Interface edits in a nanobody designed against an RsmD family RNA methyltransferase

The target is an RsmD family RNA methyltransferase from Mageeibacillus indolicus. The site consists mostly of loops, bordered by short stretches of helix and strand. The binder is a 126-residue nanobody, and both chains are numbered sequentially. All structures and changes in binding come from computation rather than measurement.

Target sequence: MPRVISGMARSIQLVCPKGRTTRPSADKTKEGIFNVLQARLSFAGLHVLDLFAGSGQLAIEALSRGAARATLVDRSNEARQAQIINLQKTHLTELADIYTTSVAGFLNQAAVRSEKFDLILMDPPYADLATFWQKNAAVLSSILSPGGILAVEGGKETELDKVVTDLQLFKHCHYGSAMVVFYMKNIIST

Starting nanobody: QVQLQESGGGLVQAGGSLRLSCAASERTDDIVDMGWFRQGPGKEREFAAAIRWNNGYKYYADSVKGRFTISRDNDKNTVYLQMNSLKPDDTAVYYCAAARYLIKLNPSNKEYYQYWGQGTQVTVSS

Modelled complex:
């Protein structure tokens, strides 16, 4: 059972989408992600984008630690149901926007609207990561605020580009069978 | 580069109100936060209020909560500071500030901001 690790919703247990199971290292991976983020950003005021959100546990952790707003994107109705329950349990519903749509479709609309997110978290199916990244990394860069962070979870053998447009890889970490790659959007360009 | 132009300062009696404006020269999608700082006589520049441009989240110094309201108009690239129930201690030069990128600092910290206006004088008489 995933649970909120820190912040105002600490220790609340979260439900998983029907037909999904929690990975054994999920809480360890989440703690590791947020240790890296906490060293680099102040959570107050952040607008967070949680792609392939599932239960919403990453968005909820960010909100619990003080983020101002979160957008959750997952095409699955089962994910939507879990997100609604979990936002209610944590009393964070009013800080979140839920989109039950494809991630690629959401990204295209966000880019057309020139939307900006300060922190982007994504946990796609590991088998799909390489293809998704190849098609969408530039769009992810375009919707990330300057100085913002993109965190990408993948399997233990994940290898992604060190530089894509304005994204610069600054850290990768192993958490059991998961690897998380962190990018920062360049502050000074051209 | 971002240029910031403040307006709306002046002389007001205690208990009165003023509304400050700050217009930015560039599109607001290149700005992460805008804020107001003030510097009273013999004091260091101190934080008053700030707003996160992409979601409207607001920050206030304890000394102004409930009396000052920050707001934005995205169409005009402008931030406002509505100052009510003014006190003589609010007398200061008020500076508009803009941050164009996130760093590990709170928007209440003056070092978070890369661009500053020239300031507008607010004087509150007793």
């Amino acid at each position: 059972m995933p649970r909120v690790i820190s912040g105002m919703a600490r220790s609340i247990q979260l439900v998983c989408p029907k037909g999904r199971t929690t990975r054994p290292s999920a809480d360890k991976t989440k703690e590791g992600i947020f240790n890296v983020l906490q060293a680099r950003l102040s959570f107050a005021g952040l607008h967070v984008l949680d792609l392939f959100a599932g239960s919403g546990q990453l968005a909820i952790e960010a909100l619990s630690r003080g983020a101002a707003r979160a957008t959750l994107v997952d095409r699955s109705n089962e994910a939507r149901q879990a997100q609604i329950i979990n936002l209610q349990k944590t009393h964070l519903t009013e800080l979140a926007d839920i989109y039950t749509t494809s991630v690629a479709g959401f990204l295209n609309q966000a880019a057309v609207r020139s939307e900006k997110f300060d922190l982007i978290l994504m946990d796609p199916p590991y088998a799909d990561l390489a293809t998704f990244w190849q098609k969408n990394a530039a769009v992810l860069s375009s919707i990330l605020s300057p100085g913002g962070i993109l965190a990408v979870e993948g399997g233990k053998e994940t290898e992604l580009d060190k530089v894509v447009t304005d994204l610069q890889l600054f850290k990768h970490c192993h958490y059991g069978s998961a690897m998380v790659v962190f990018y920062m959007k360049n502050i000074i360009s051209t | 580069q971002v240029q910031l132009q403040e307006s709306g300062g002046g002389l007001v009696q205690a208990g009165g109100s003023l509304r400050l404006s700050c217009a930015a020269s560039e599109r607001t999608d290149d700005i992460v936060d805008m804020g107001w700082f003030r510097q009273g006589p013999g004091k260091e520049r101190e934080f008053a209020a700030a707003i996160r441009w992409n979601n409207g989240y607001k920050y206030y110094a304890d000394s102004v909560k409930g009396r000052f309201t920050i707001s934005r108009d995205n169409d005009k690239n402008t931030v406002y500071l509505q100052m009510n129930s003014l006190k003589p201690d609010d007398t200061a030069v008020y500076y508009c500030a803009a941050a164009r990128y996130l760093i590990k600092l709170n928007p209440s910290n003056k070092e978070y901001y890369q661009y500053w206006g020239q300031g507008t004088q607010v004087t509150v008489s007793s």

The starting design is the first lead. Its CDR2 loop meets target Ala44, Gly45, Ala68, Lys116 and Asp118, while CDR3 reaches the stretch from Gln38 to Leu46, along with Asp118, Pro146, Gly147 and Ile187. Every edit is made in the binder, on the current lead.

The first edit is asparagine 54 to serine in CDR2, where the asparagine hydrogen-bonds to target Asp118 and the Lys116 backbone. The predicted result is tighter binding, and this design becomes the current lead. Ser54 keeps the Asp118 bond, rests against Lys116 and adds a backbone hydrogen bond with target His47. The shorter polar side chain may let the loop settle closer.

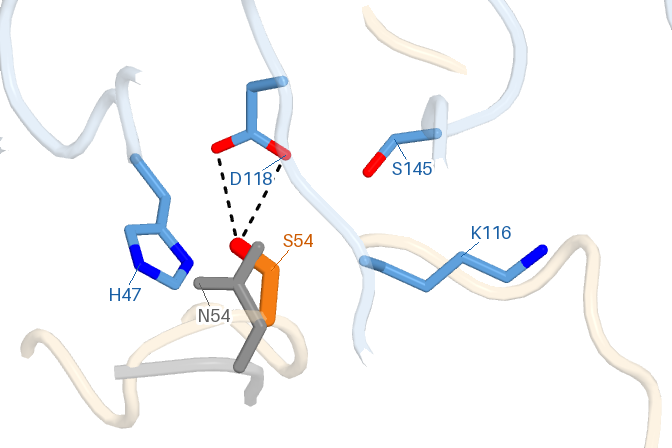
Asparagine 54 to serine, with the old side chain gray, the new one orange, and target His47, Lys116, Asp118 and Ser145 blue. These views use one predicted model apiece and draw its polar contacts as dashes; the text counts only contacts that most of the models share.

Isoleucine 103 to asparagine replaces a CDR3 residue that only grazes target Arg40 and Ser42. Predicted binding rises, and the edit is carried forward. Asn103 forms a backbone-to-backbone hydrogen bond with Ser42, although binder Leu102 and Lys104 lose their packing against target Leu41. Removing the branched side chain may help the main chain adopt this pairing.

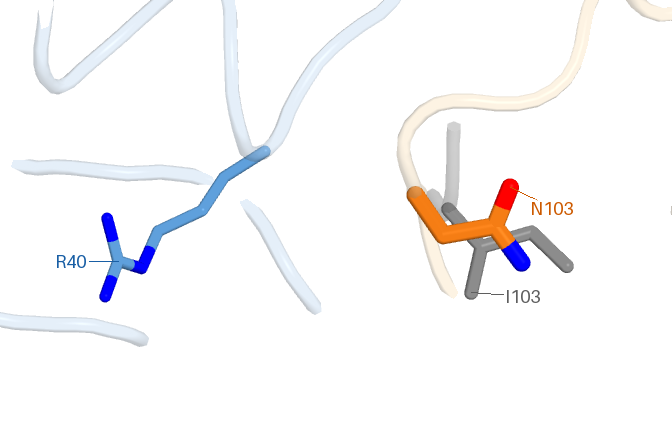
Isoleucine 103 to asparagine, beside target Arg40.

Valine 32 to isoleucine in CDR1 comes with asparagine 106 to threonine in CDR3. The valine lies against target Pro146, and the asparagine brushes Ser42 and Ala44. This design is predicted to bind less well and is set aside. Ile32 still meets Pro146 and Thr106 skims Ser42, but binder Ser54 loses its His47 backbone bond and Lys116 packing. The cost may therefore arise indirectly, from either edit.

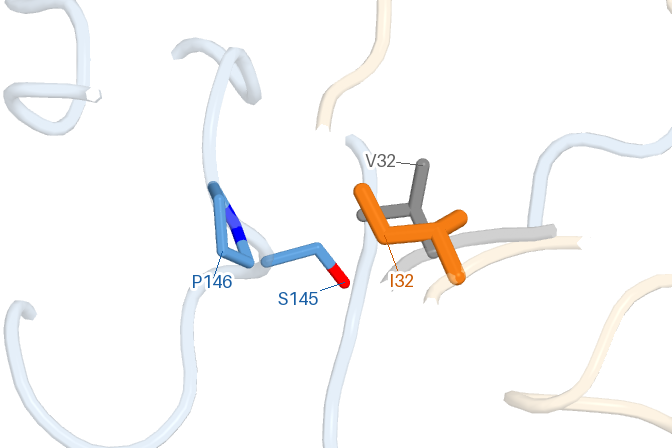
Valine 32 to isoleucine, near target Ser145 and Pro146.

Tyrosine 101 to arginine and asparagine 103 to proline alter the CDR3 residues that pack against target Pro146 and Ile187 and pair with the Ser42 backbone, respectively. The binder is expected to bind far less tightly, and no reliable pose emerges. Arginine puts charge on a nonpolar patch and proline lacks a backbone NH, so either could be responsible.

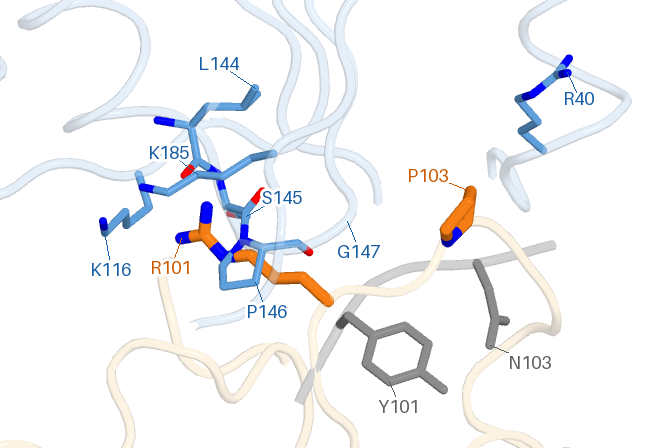
Tyrosine 101 to arginine and asparagine 103 to proline, overlaid on the earlier pose with target Arg40, Lys116, Leu144 to Gly147 and Lys185.

Arginine 100 to threonine accompanies leucine 105 to glycine, both in CDR3. The arginine lightly touches target Pro146, Ile187, Ile188 and Thr190, and the leucine grazes Ser42. The computed verdict is detrimental. Thr100 retains only a faint Pro146 contact, Gly105 still brushes Ser42, and binder Asn103 loses its Ser42 bond. These peripheral residues may help hold the loop in shape.

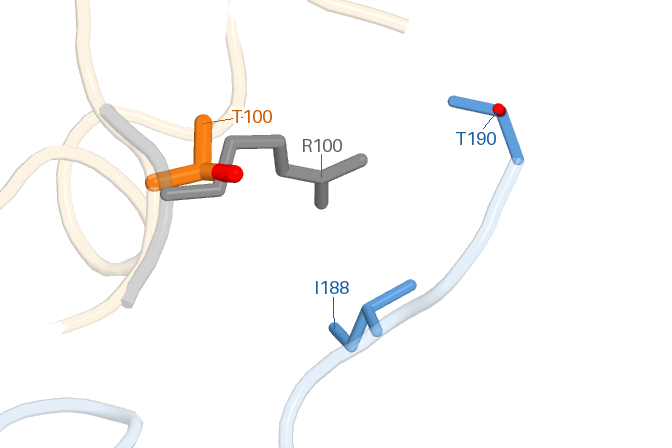
Arginine 100 to threonine, near target Ile188 and Thr190.

Serine 54 to proline is paired with leucine 102 to phenylalanine. The serine bonds to target His47 and Asp118, while the CDR3 leucine packs against Asp118 and Gly147 and pairs with the Pro146 backbone. Together the edits produce much weaker predicted binding, with no dependable placement on the target. Proline removes the serine's hydrogen-bond donors, and phenylalanine may be too bulky for the leucine's space.

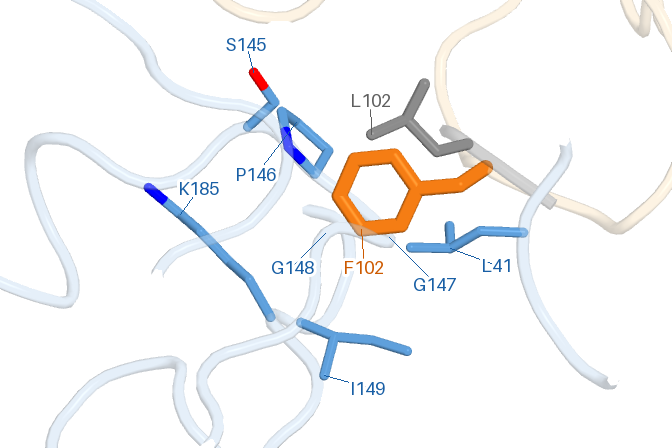
Leucine 102 to phenylalanine, overlaid on the earlier pose with target Leu41, Ser145 to Ile149 and Lys185.

Serine 54 to tyrosine and asparagine 103 to tyrosine replace the partners of target His47 and Asp118, and of Ser42. Predicted binding falls steeply against the current lead. Tyr54 keeps only Lys116 packing, and Tyr103 merely skims Arg40 to Ser42. Binder Leu102 gains contact with target Leu46, but Asn55 loses contact with His47. One or both rings probably obstruct the close approach that the lost hydrogen bonds need.

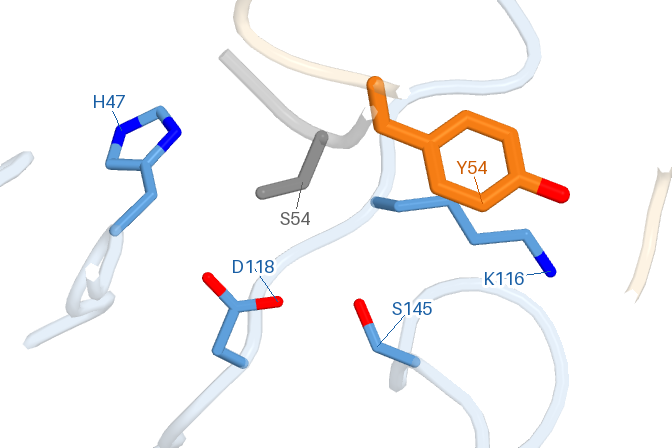
Serine 54 to tyrosine, among target His47, Lys116, Asp118 and Ser145.

Aspartate 30 to alanine shortens a CDR1 residue resting on target Pro146. Modelled binding is about the same, and the current lead keeps its aspartate. Ala30 makes no persistent contact, while binder Lys104 regains packing against target Leu41. The aspartate appears to contribute little in this design.

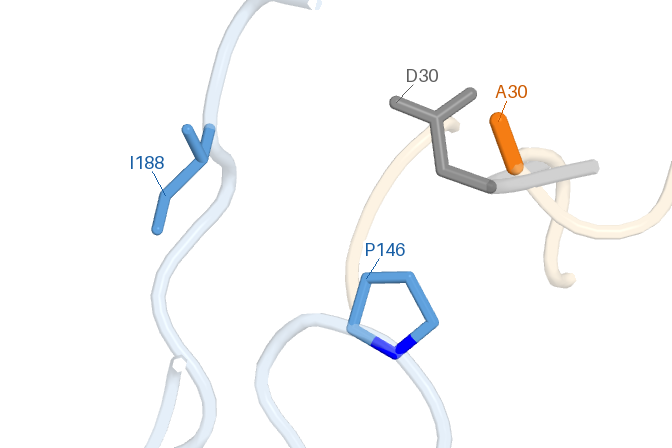
Aspartate 30 to alanine, near target Pro146 and Ile188.

Arginine 52 to phenylalanine changes a CDR2 residue that forms a salt bridge with target Asp118 and a hydrogen bond to the Gly45 backbone. The binder is expected to bind much less tightly, and its position becomes uncertain. A phenyl ring offers neither charge nor a donor, which probably explains the loss.

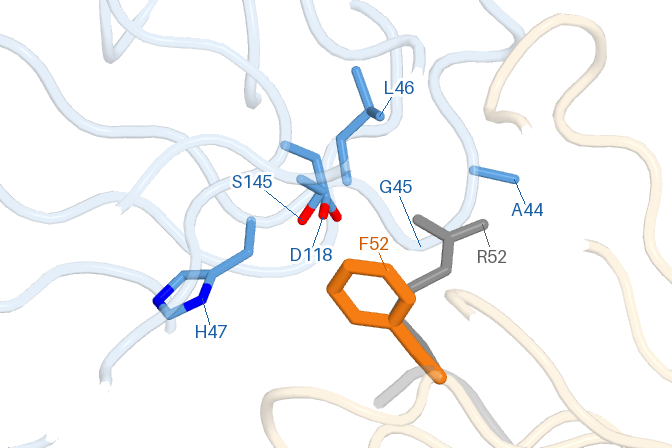
Arginine 52 to phenylalanine, overlaid on the earlier pose with target Ala44 to His47, Asp118 and Ser145.

Leucine 102 to glycine removes the side chain lying against target Asp118 and Gly147. The edit is predicted to be strongly detrimental, leaving no trustworthy pose. Glycine could still pair with the Pro146 backbone, so the leucine's packing, or its restraint of the loop, seems necessary.

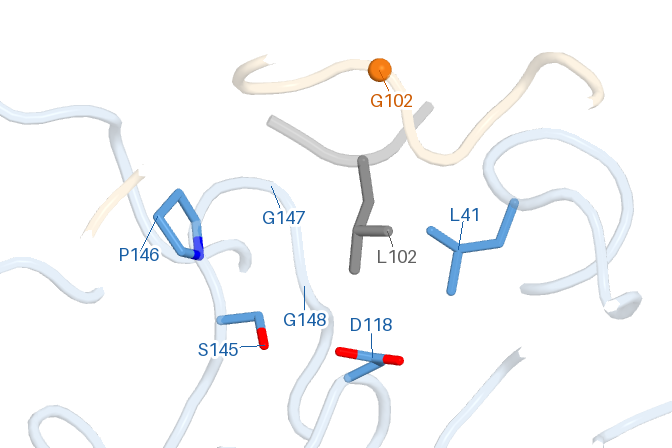
Leucine 102 to glycine, overlaid on the earlier pose with target Leu41, Asp118 and Ser145 to Gly148.

Arginine 52 to lysine and leucine 102 to proline alter two residues that contact target Asp118, one also bonding to Gly45 and the other to Pro146. The pair yields far weaker predicted binding and no well-defined complex. Lysine has fewer donors than arginine, and proline may disrupt the backbone pairing with Pro146.

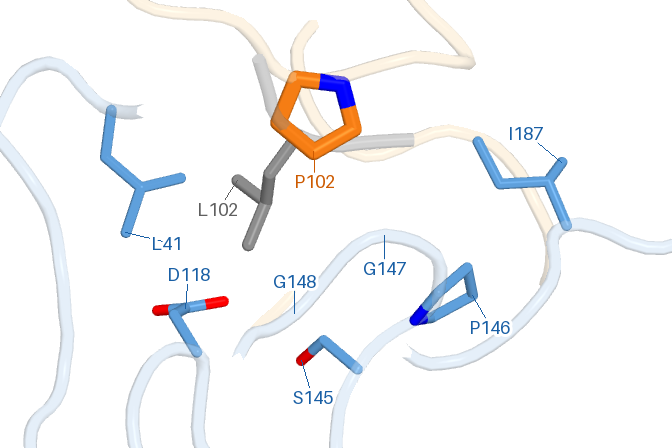
Leucine 102 to proline, with target Leu41, Asp118, Ser145 to Gly148 and Ile187.

Leucine 102 to lysine comes with lysine 104 to arginine. The leucine sits against target Asp118 and Gly147, and the original CDR3 lysine pairs with the Arg40 backbone. Predicted binding drops sharply, and the binder cannot be placed reliably. Despite the nearby aspartate, a charge may fit poorly in the leucine's space, though the second edit could also contribute.

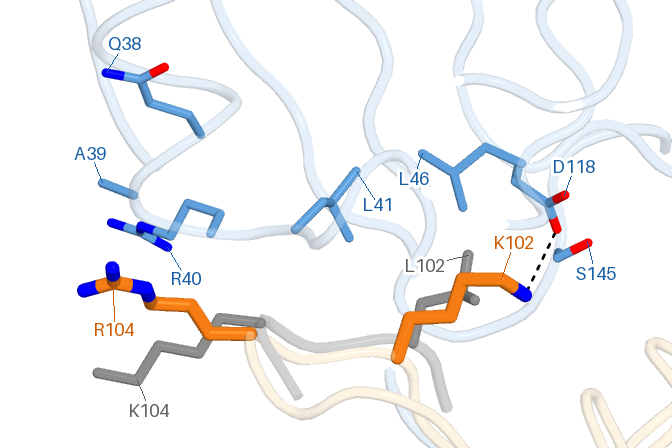
Leucine 102 to lysine and lysine 104 to arginine, with target Gln38 to Leu41, Leu46, Asp118 and Ser145.

Arginine 52 to methionine puts a flexible, neutral chain at the contact with target Gly45 and Asp118. Computed binding is much worse, and the pose is unresolved. A long side chain apparently cannot substitute for the arginine's charged end.

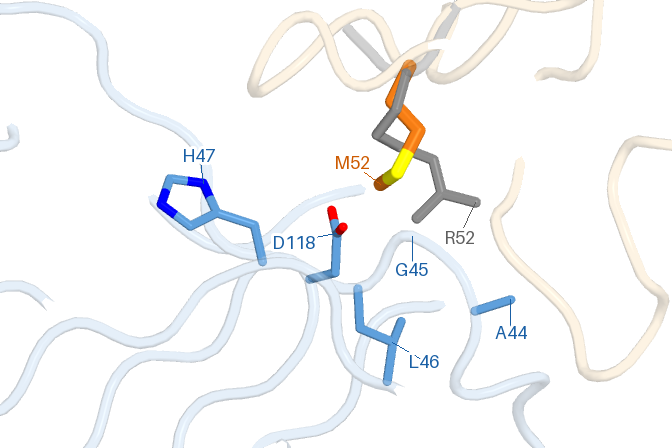
Arginine 52 to methionine, overlaid on the earlier pose with target Ala44 to His47 and Asp118.

Arginine 52 to lysine, now alone, changes the same partner of target Gly45 and Asp118. The binder is expected to bind less tightly, though the loss is milder than with the neutral replacements. Lys52 packs against Gly45 and Leu46 but makes neither of the arginine's bonds, and binder Ser54 loses its His47 backbone bond. Charge seems to help, but bridging both partners probably takes arginine's broad guanidinium group. The milder loss also implicates Pro102 in the earlier paired design.

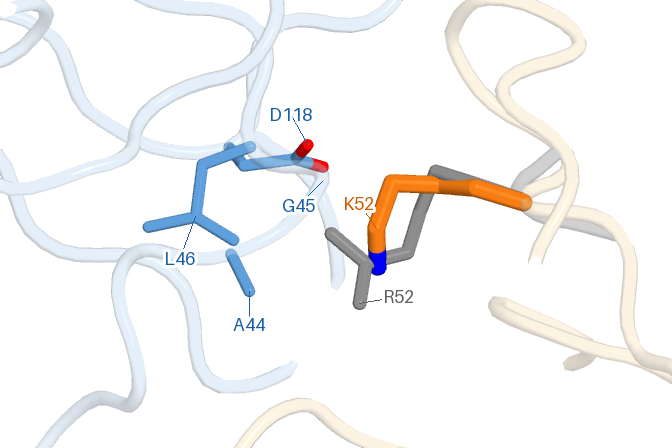
Arginine 52 to lysine, with target Ala44 to Leu46 and Asp118.

Valine 32 to proline and asparagine 106 to leucine revisit the residues that lie against target Pro146 and graze Ser42 and Ala44, respectively. The computed verdict is beneficial, and this design becomes the current lead. Both new residues keep those contacts. Elsewhere, binder Asp30 gains a salt bridge with target Lys116, and binder Trp53 packs against the same lysine. Proline may reshape CDR1 favorably, but neither edit can be credited alone.

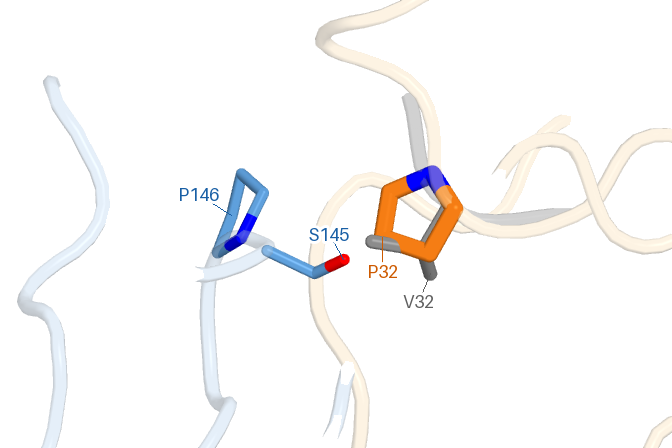
Valine 32 to proline, near target Ser145 and Pro146.

Asparagine 55 to isoleucine is combined with lysine 104 to glycine. The CDR2 asparagine bonds to the target's Gly45 backbone and touches His47, while the lysine pairs with the Arg40 backbone. The edits produce weaker predicted binding. Ile55 packs against His47 and Ala68 without the Gly45 bond, and Gly104 keeps the Arg40 pairing. Binder Arg52 gains Gly45 packing but loses its salt bridge, and Ser54 and Asn103 lose their backbone bonds. The added packing apparently cannot repay these polar losses.

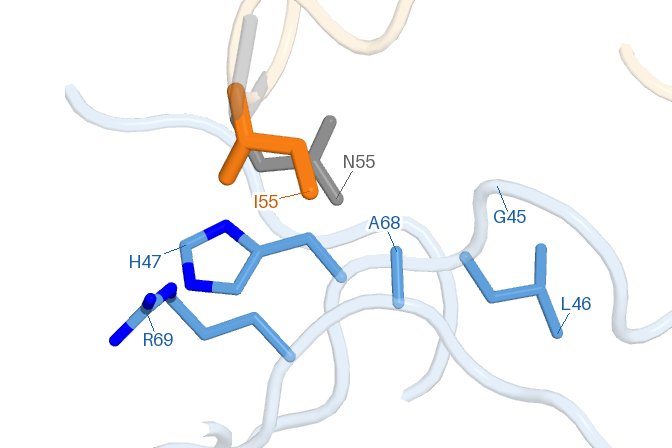
Asparagine 55 to isoleucine, with target Gly45 to His47, Ala68 and Arg69.

Arginine 52 to glycine deletes the side chain linking target Gly45 and Asp118. Predicted binding falls far below that of the current lead, with no credible pose. Even with the added Lys116 contacts, the lead seems to depend on this arginine.

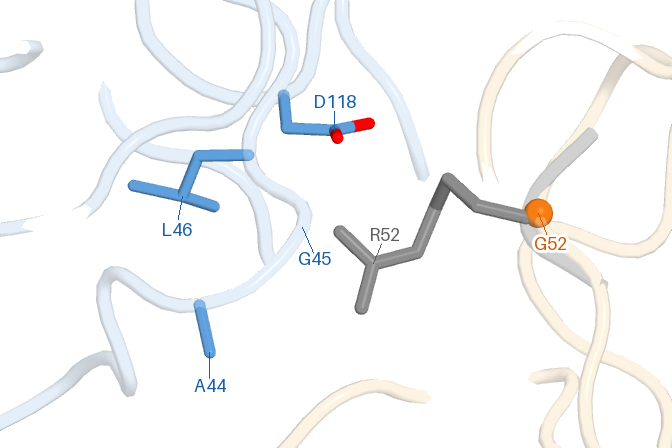
Arginine 52 to glycine, overlaid on the earlier pose with target Ala44 to Leu46 and Asp118.

Tyrosine 57 to asparagine replaces a CDR2 ring that covers target Gly45 and Ala68. The expected outcome is much worse binding. Asn57 reaches only Ala68. Glycine leaves the target's backbone exposed, and a flat ring probably covers it better than a small amide.

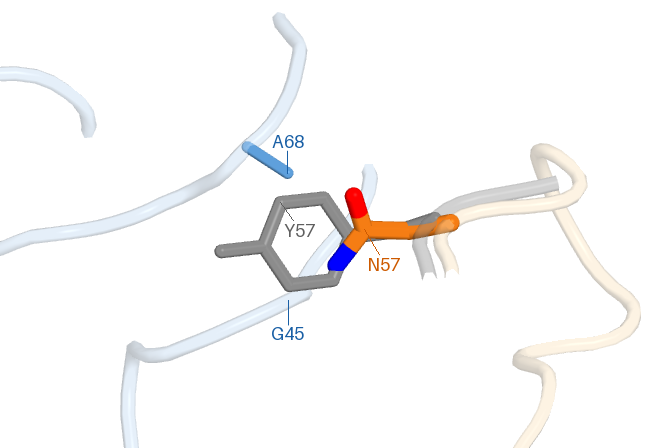
Tyrosine 57 to asparagine, beside target Gly45 and Ala68.

The best design overall carries valine 32 to proline, asparagine 54 to serine, isoleucine 103 to asparagine and asparagine 106 to leucine. Its interface is modelled with confidence, and it is predicted to bind far better than the starting nanobody.

Final nanobody: QVQLQESGGGLVQAGGSLRLSCAASERTDDIPDMGWFRQGPGKEREFAAAIRWSNGYKYYADSVKGRFTISRDNDKNTVYLQMNSLKPDDTAVYYCAAARYLNKLLPSNKEYYQYWGQGTQVTVSS

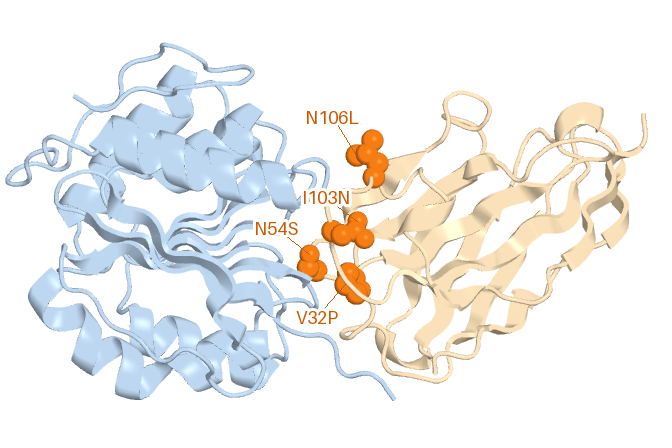
The final complex, with the target pale blue, the binder pale orange and side chains that differ from the start as orange spheres.

The predictions favor a binder that engages the target's Asp118 and exposed loop backbone. The clearest preferences, from single edits, are for arginine at binder position 52 to bridge Asp118 and Gly45, leucine at 102 against Asp118 and Gly147, and tyrosine at 57 over Gly45 and Ala68. Compact polar residues suit positions 54 and 103, where serine and asparagine support backbone bonds with target His47 and Ser42. Paired edits give less direct support for keeping Asn55 and Tyr101 and for adopting Pro32 with Leu106. The predictions argue against replacing Arg52, even with lysine, and against shrinking residue 57 or 102. They also discourage, less certainly, proline or aromatic rings at 54, 102 and 103, and positive charge at 101 or 102.